A Nanobody Against a DUF3906 Domain-Containing Protein

The target is a DUF3906 domain-containing protein from Bacillales, and the sequence used here may be a single domain of it. The binder is a nanobody, a single antibody domain that contacts its target mainly through three variable loops, CDR1, CDR2 and CDR3. Everything said here about structure or binding is the output of computation; none of it has been measured in a laboratory.

Target sequence: MAFLYRFEVCLEEKDVIAVITAANDEEAFQHLDVELEKFYLQLPKIVDVTLREKKRIGKNAGFILDDDERGW
Starting nanobody sequence: QVQLQESGGGLVMTGGSLRLSCAVSGRTDNTYRLAWFRQAPGKEREFVSGMRVENGVKYSADSVKDRFTISRDKTKNTVYLQMNSLKPEDTAVYYCAAFAALSGSYYSGLGFLTYWGQGTQVTVSS

Structure prediction before any mutation:
């Protein structure tokens, strides 16, 4: 059984949203680190991280990202 | 190997506060994260709050972000969870966890080891 995780990662200069699939919460945080390191040539300083949402992956799963409320 | 021992659980009324402690011992030089998880009866274990050891960056579940605070006393090798504004939904066994990296990174496929304490019961009554 797998889950879809939505993290809000607060960096010094901006916030980013990370969407991660993982079997459980502990693996989700470890895979978040992997994806951040893959995405950035040099990872900016992380201020904090919030696990905003977790959904079991079944038939259809997803998140709505409303950038008007987040200042995208 | 890392050993973790939780303490500080108990019975508390809705709206009350409690501080959990976790004594960390053994080999800790490869530990990257310390965290609190919880498991209520009939539910899966879920993340509560965590921190990166090297820089103190905090990780929180949304449901507890404004109410629970993780902290660490480096001199005592102790991790704390300050729990405020407790609700009946917070009733669970709380576990301290340490995440230790194996050689290489998770991306390389080498993985991580997770060490768990035995847990401490927190019961929040109406």
């Amino acid at each position: 059984m797998a889950f879809l995780y939505r993290f809000e990662v607060c960096l010094e200069e901006k916030d980013v949203i990370a969407v991660i699939t993982a079997a459980n919460d502990e693996e989700a945080f470890q895979h978040l680190d992997v994806e951040l390191e893959k995405f950035y040539l040099q990872l900016p300083k992380i201020v904090d991280v919030t696990l905003r949402e977790k959904k079991r992956i079944g038939k259809n799963a997803g998140f709505i990202l409303d950038d008007d409320e987040r200042g995208w | 190997q890392v050993q973790l021992q939780e303490s500080g659980g108990g019975l508390v009324m809705t709206g009350g506060s409690l501080r959990l402690s976790c004594a960390v011992s053994g080999r800790t030089d490869n530990t990257y994260r310390l965290a609190w998880f919880r498991q209520a009866p009939g539910k899966e274990r879920e993340f509560v709050s965590g921190m990166r050891v090297e820089n103190g960056v905090k990780y929180s579940a949304d449901s507890v972000k404004d109410r629970f605070t993780i902290s660490r006393d480096k001199t005592k090798n102790t991790v704390y969870l300050q729990m405020n504004s407790l609700k009946p939904e917070d009733t669970a066994v709380y576990y301290c966890a340490a995440f230790a990296a194996l050689s290489g990174s998770y991306y390389s496929g080498l993985g991580f080891l997770t060490y768990w304490g035995q847990g401490t019961q927190v019961t929040v009554s109406s």

Residues are numbered sequentially along each chain, so the nanobody positions do not follow an antibody numbering scheme. In the modelled complex, the nanobody covers two neighboring features of the target. One is a helical stretch rich in acidic residues, including D25, E26, E27 and D33, with F29, Q30 and V34 among them. The other is a strand running from V47 to R52.

The binder's CDR2 and the framework just after it lie along the target's strand. Binder residues K58, S60 and D62 make backbone-to-backbone hydrogen bonds with target V49 and L51, binder D62 forms a salt bridge with target R52, and binder K65 forms one with target D48. Binder V57 packs against target I46, and binder Y59 against target F29 and V49. Over the helical stretch, binder R33 in CDR1 and binder R52 in CDR2 both form salt bridges with target D33, while binder F99 and F112 in CDR3 rest on target E26 and Q30. Each variant below is compared with the parent sequence, meaning the best design reached so far.

Seemingly, the R33Y/Y107W variant's predicted affinity for the target, compared with that of the parent sequence, is about the same. In CDR1, R33 gives up its salt bridge with target D33, and Y33 makes a hydrogen bond to that same residue instead. In CDR3, Y107 has no steady contact, whereas W107 packs against target D33 and E37. One plausible reading is that the new contacts roughly offset the lost charge pairing, though the two changes are not separated. The parent stays as it is.

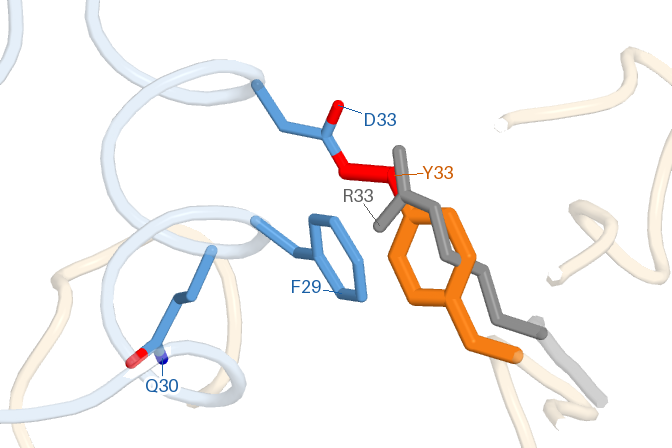
Close-up of the R33Y change, with the old side chain in gray, the new one in orange, and target residues F29, Q30 and D33 in blue. These views use one predicted model apiece and draw its polar contacts as dashes; only those that persist from model to model count as bonds in the text.

With Y106D in place, the binder is predicted to match the parent sequence closely. Position 106 is in CDR3, and in this parent its tyrosine makes no steady contact with the target. The aspartate makes none either. A change at a residue that is not engaged might be expected to matter little, and the prediction agrees. The parent is kept.

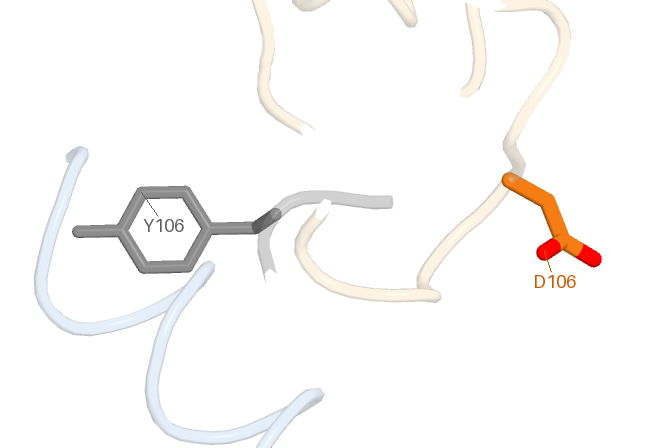
Close-up of the Y106D change, with the old binder laid onto the new pose and no target residue near enough to be drawn.

Against the target, the R52T/F112L variant is predicted to perform better than the parent sequence. In CDR2, the binder's R52 loses its salt bridge with target D33, and T52 makes no steady contact. In CDR3, L112 still packs against target Q30, as F112 does. The model also places binder K65 close to target R52, a pairing of like charges that should not help. The gain is therefore not obvious from the contacts. Perhaps the second arginine adds little while binder R33 still pairs with target D33, but the two changes come together and neither can be credited alone. Both are carried forward into a new parent.

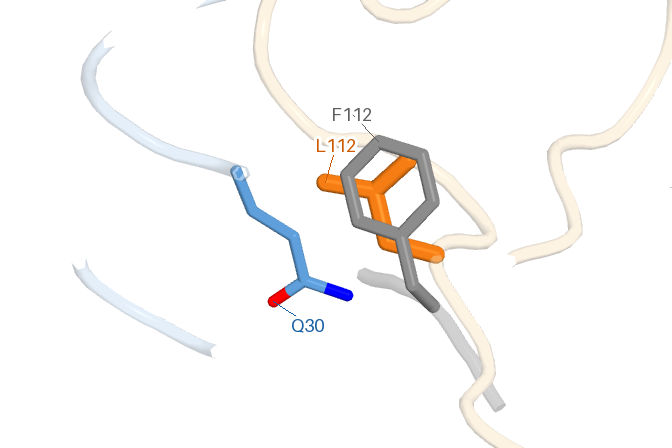
Close-up of the F112L change beside target residue Q30.

V57M/Y59D was evaluated for its effect on binding to the target, and the computed call is strongly unfavorable. Both positions are in CDR2. In the parent, V57 packs against target I46, and Y59 packs against target F29 and V49. For the variant, the model no longer settles on a reliable placement of the binder, so there are no new contacts to interpret. Putting a charged aspartate where an aromatic ring meets F29 and V49 is a likely cause, although the part played by V57M remains unknown. The parent is unchanged.

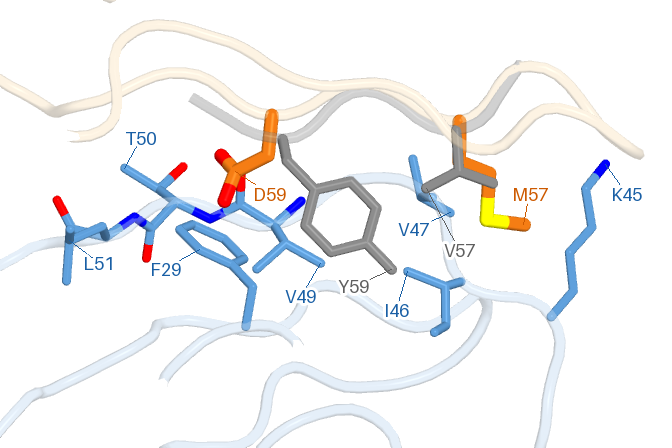
Close-up of the V57M and Y59D changes, with the variant laid onto the parent's pose, near target residues F29, I46, V47 and V49.

Seemingly, the R33Q/K58Y variant's predicted affinity for the target, compared with that of the parent sequence, is much lower. R33 supplies the salt bridge with target D33, and K58 in CDR2 shares a backbone-to-backbone hydrogen bond with target V49. Here too the modelled complex loses a dependable arrangement. Glutamine is neutral and cannot replace the salt bridge, which may contribute, but the pair of changes leaves the blame undivided. The parent carries on without them.

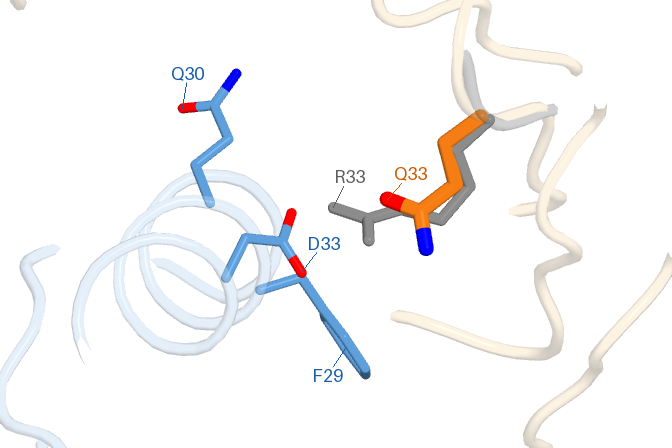
Close-up of the R33Q change, with the variant laid onto the parent's pose, near target residues F29, Q30 and D33.

With R33M in place, the binder is predicted to outperform the parent sequence. This single change in CDR1 removes the salt bridge with target D33, and M33 packs against target F29 instead. Around it, binder F99 now also packs against F29, and binder Y106 gains both packing and a backbone hydrogen bond at target Q30. In exchange, binder F37 and F47 lose contacts with target E26 and D25. A flexible, nonpolar methionine probably suits the aromatic F29 better than a charged arginine does. R33M joins the parent, and Y106 is now an engaged residue.

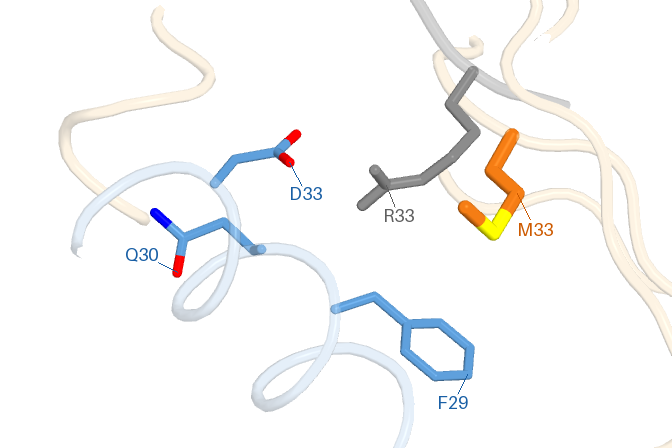
Close-up of the R33M change beside target residues F29, Q30 and D33.

Against the target, the Y32T variant is predicted to perform worse than the parent sequence. Y32, also in CDR1, only grazes target E26, and T32 makes no steady contact at all. The binder's Y106 also stops packing against target D33. Threonine is much smaller than tyrosine, so it may give the neighboring loop less support. The parent retains Y32.

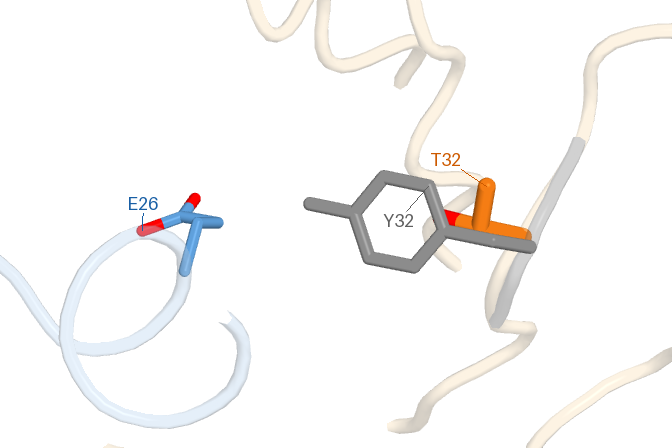
Close-up of the Y32T change beside target residue E26.

Y107N was evaluated for its effect on binding to the target, and the computed call is unfavorable. In the current parent, Y107 in CDR3 packs against target V34. N107 has no steady contact, and neighboring Y106 loses its packing and hydrogen bond with target D33. A small polar side chain is likely a poor substitute for an aromatic ring beside a valine. The change is not adopted.

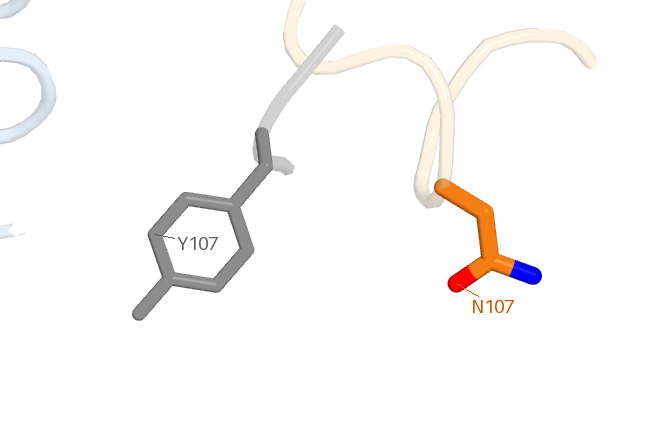
Close-up of the Y107N change, with the old binder laid onto the new pose and no target residue near enough to be drawn.

Seemingly, the Y106S/Y107H variant's predicted affinity for the target, compared with that of the parent sequence, is lower. Y106 packs against target Q30 and D33 and hydrogen-bonds to both, through its backbone in the case of Q30. S106 keeps none of this. H107 gives up the packing on target V34 but makes a backbone hydrogen bond to Q30. That one bond probably does not repay the loss of two tyrosines, though the pair does not show which loss matters more. The parent keeps both tyrosines.

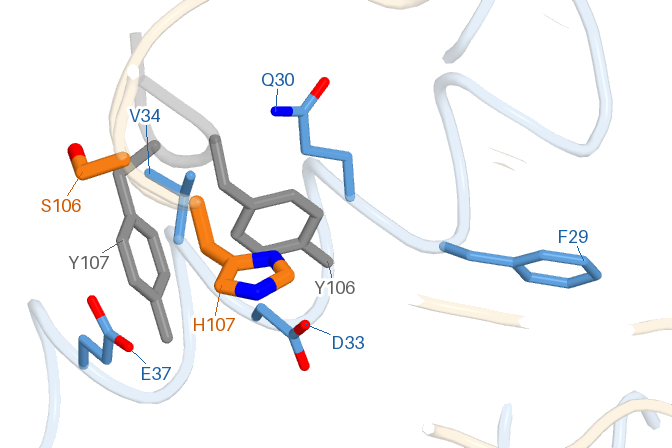
Close-up of the Y106S and Y107H changes near target residues Q30, D33, V34 and E37.

With Y107A in place, the binder is predicted to underperform the parent sequence. The contact with target V34 disappears, and A107 puts nothing steady in its place. Alanine is nonpolar, so polarity is not the difficulty here; more likely its side chain is simply too small to reach what tyrosine reaches. Y107 stays in the parent.

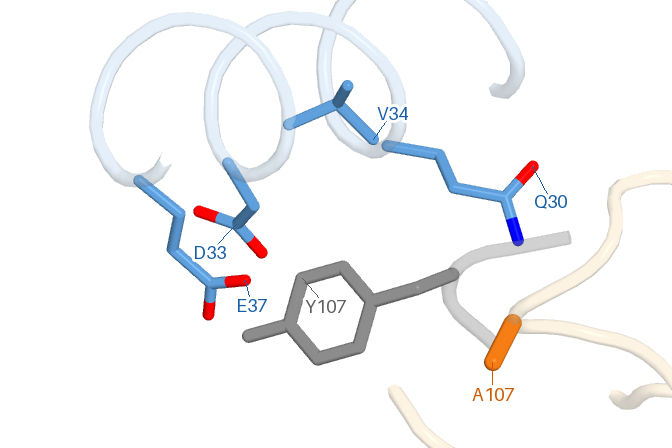
Close-up of the Y107A change near target residues Q30, D33, V34 and E37.

Against the target, the Y32K variant is predicted to perform far worse than the parent sequence. A lysine near the acidic E26 might look attractive on charge alone, yet K32 makes no steady contact. Elsewhere, binder Y106 loses its contacts with target Q30 and binder T114 loses its hydrogen bond to E26, while binder F47 regains contacts with target D25. The lost contacts are consistent with a weaker interface but do not fully explain so large a drop. The parent is not altered.

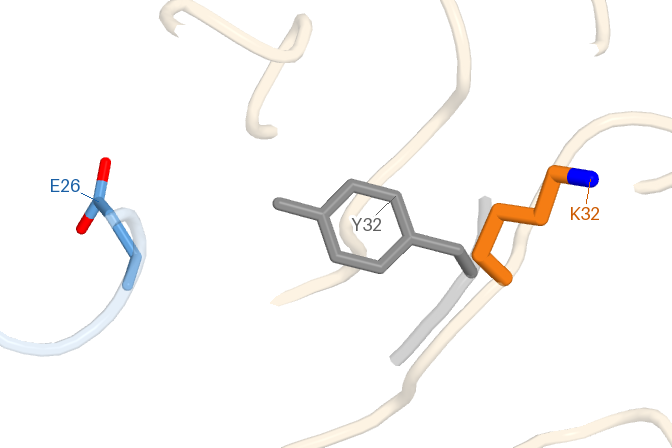
Close-up of the Y32K change beside target residue E26.

F99H/Y106Q was evaluated for its effect on binding to the target, and the computed call is strongly unfavorable. Both changes are in CDR3. F99 packs against target E26 and F29, but H99 only brushes E26 and Q30. Q106 retains slight contact with target D33 and V34 in place of the tyrosine's fuller set. The binder's E44 also loses its salt bridge with target R56, while F37 and F47 regain contacts with E26 and D25. Replacing two aromatic side chains with more polar ones probably weakens the packing, but their separate costs are not known. Neither is kept.

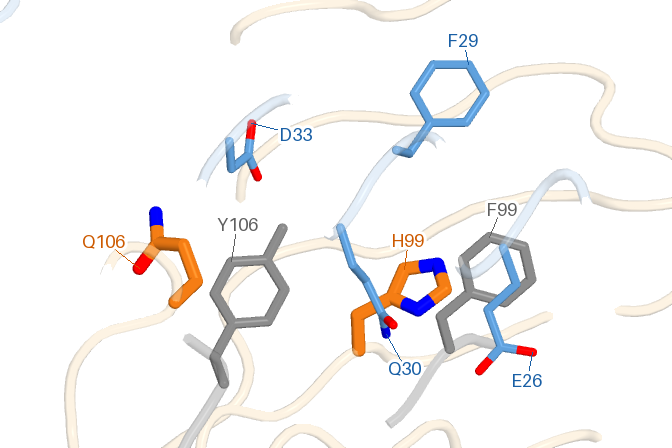
Close-up of the F99H and Y106Q changes near target residues E26, F29, Q30 and D33.

Seemingly, the Y106D variant's predicted affinity for the target, compared with that of the parent sequence, is lower. The same change was neutral in the starting design, where Y106 was idle. Now Y106 contacts target Q30 and D33, and D106 loses all of it. An acidic side chain is also an unlikely partner for the acidic D33. The parent remains in place.

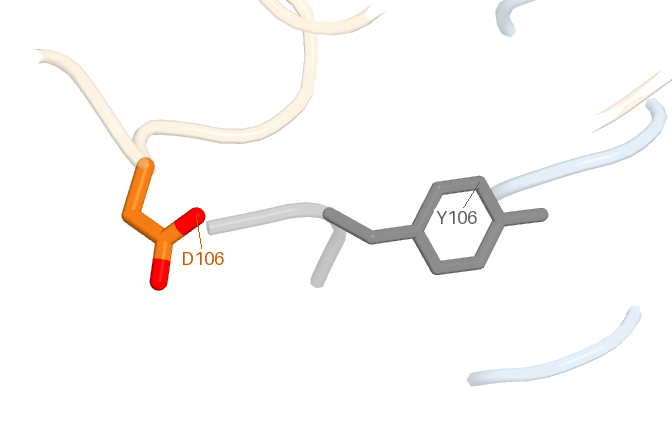
Close-up of the Y106D change in the current parent, with the old binder laid onto the new pose and no target residue near enough to be drawn.

With S108T in place, the binder is predicted to perform about as well as the parent sequence. S108 in CDR3 makes only light contact with target Q30, and so does T108. The two side chains are similar in size and both carry a hydroxyl group, so a small effect is unsurprising. The parent is retained.

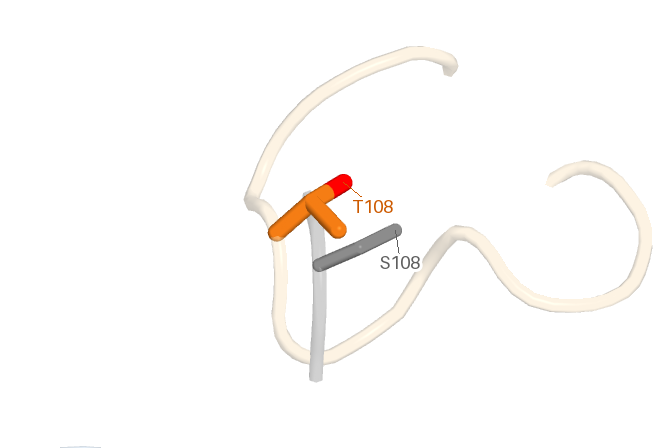
Close-up of the S108T change, with no target residue near enough to be drawn.

Against the target, the Y106S variant is predicted to perform worse than the parent sequence. With Y107 left intact, this tests the serine by itself. S106 loses the contacts with target Q30 and D33, just as D106 does. Since serine is uncharged, repulsion from D33 is not needed to explain the drop; the loss of the large aromatic side chain may be enough. Y106 is preserved.

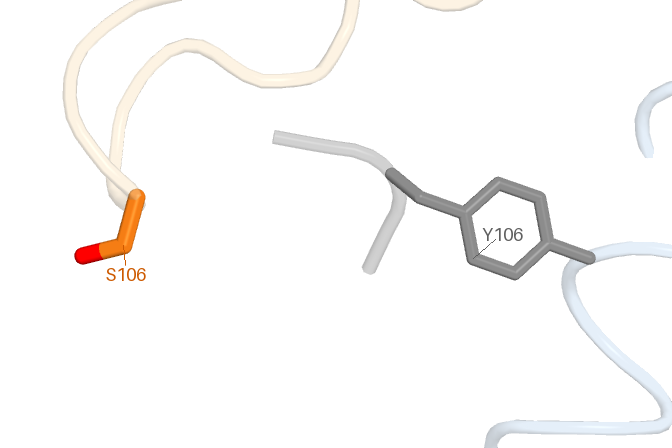
Close-up of the Y106S change, with the old binder laid onto the new pose and no target residue near enough to be drawn.

S108D was evaluated for its effect on binding to the target, and the computed call is neutral. D108 touches target Q30 as lightly as S108 does. Even a new negative charge appears to make little difference here, presumably because the position is only marginally involved. The parent does not change.

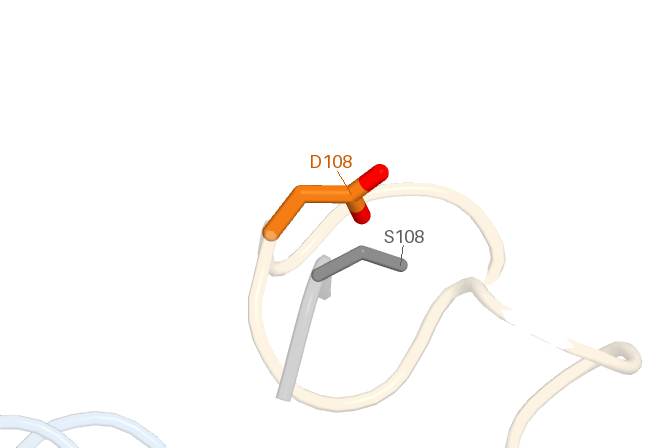
Close-up of the S108D change, with no target residue near enough to be drawn.

Seemingly, the F99I/Y107A variant's predicted affinity for the target, compared with that of the parent sequence, is about the same. I99 still packs against target E26 but not F29, and A107 loses V34. Y106 also loses its contacts with Q30 and its hydrogen bond to D33. Meanwhile, binder Y32 packs against Q30 and hydrogen-bonds to D33 and to the backbone of F29. These new contacts may compensate for the lost ones. Y107A alone was unfavorable, so the combination behaves differently, but F99I has not been tested by itself. The parent stands.

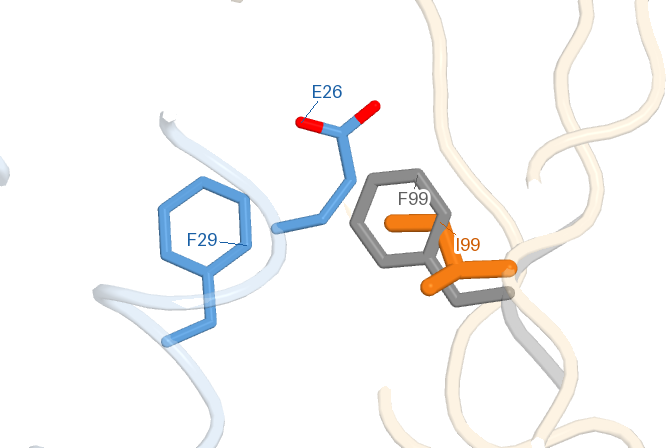
Close-up of the F99I change beside target residues E26 and F29.

The best design overall is therefore the starting nanobody with R33M, R52T and F112L, and its predicted binding is far better than that of the start.

Final nanobody sequence: QVQLQESGGGLVMTGGSLRLSCAVSGRTDNTYMLAWFRQAPGKEREFVSGMTVENGVKYSADSVKDRFTISRDKTKNTVYLQMNSLKPEDTAVYYCAAFAALSGSYYSGLGLLTYWGQGTQVTVSS

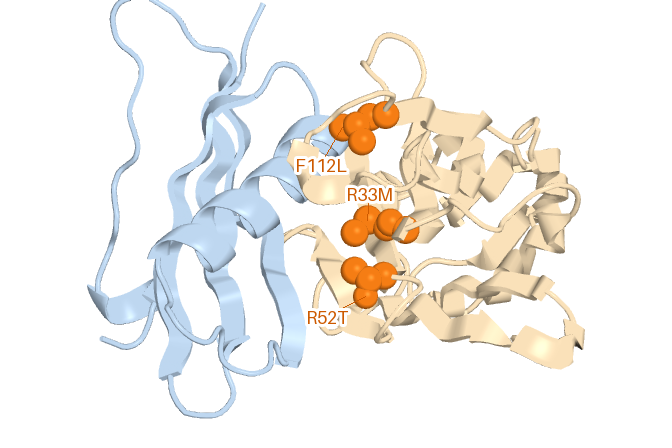
The whole final complex, with the target in pale blue, the binder in pale orange, and the changed side chains M33, T52 and L112 as orange spheres.

Taken together, the predictions favor a binder that lies along the target's V47 to R52 strand and sets nonpolar and aromatic side chains against its helical stretch. On the strand side, K58, S60 and D62 supply backbone hydrogen bonds, while D62 and K65 pair with target R52 and D48. V57 and Y59 add packing, and changing them together to methionine and aspartate is best avoided, although the separate effects are unknown.

On the helical side, position 33 favors methionine against F29, even at the cost of a salt bridge with D33. With M33 present, position 106 favors tyrosine, which reaches Q30 and D33; serine and aspartate both fall short. Position 107 also favors tyrosine against V34, though alanine is tolerated when F99I accompanies it. Position 32 favors tyrosine over threonine and especially lysine, so an opposite charge near E26 is no guarantee of a gain. Position 99 suits a nonpolar side chain, with less certainty, because it was changed only in pairs. Threonine at 52 and leucine at 112 are favored as a pair, and position 108 is tolerant. The broader lesson is that a residue's value depends on its surroundings: Y106 matters little in the starting design and a good deal once M33 is in place.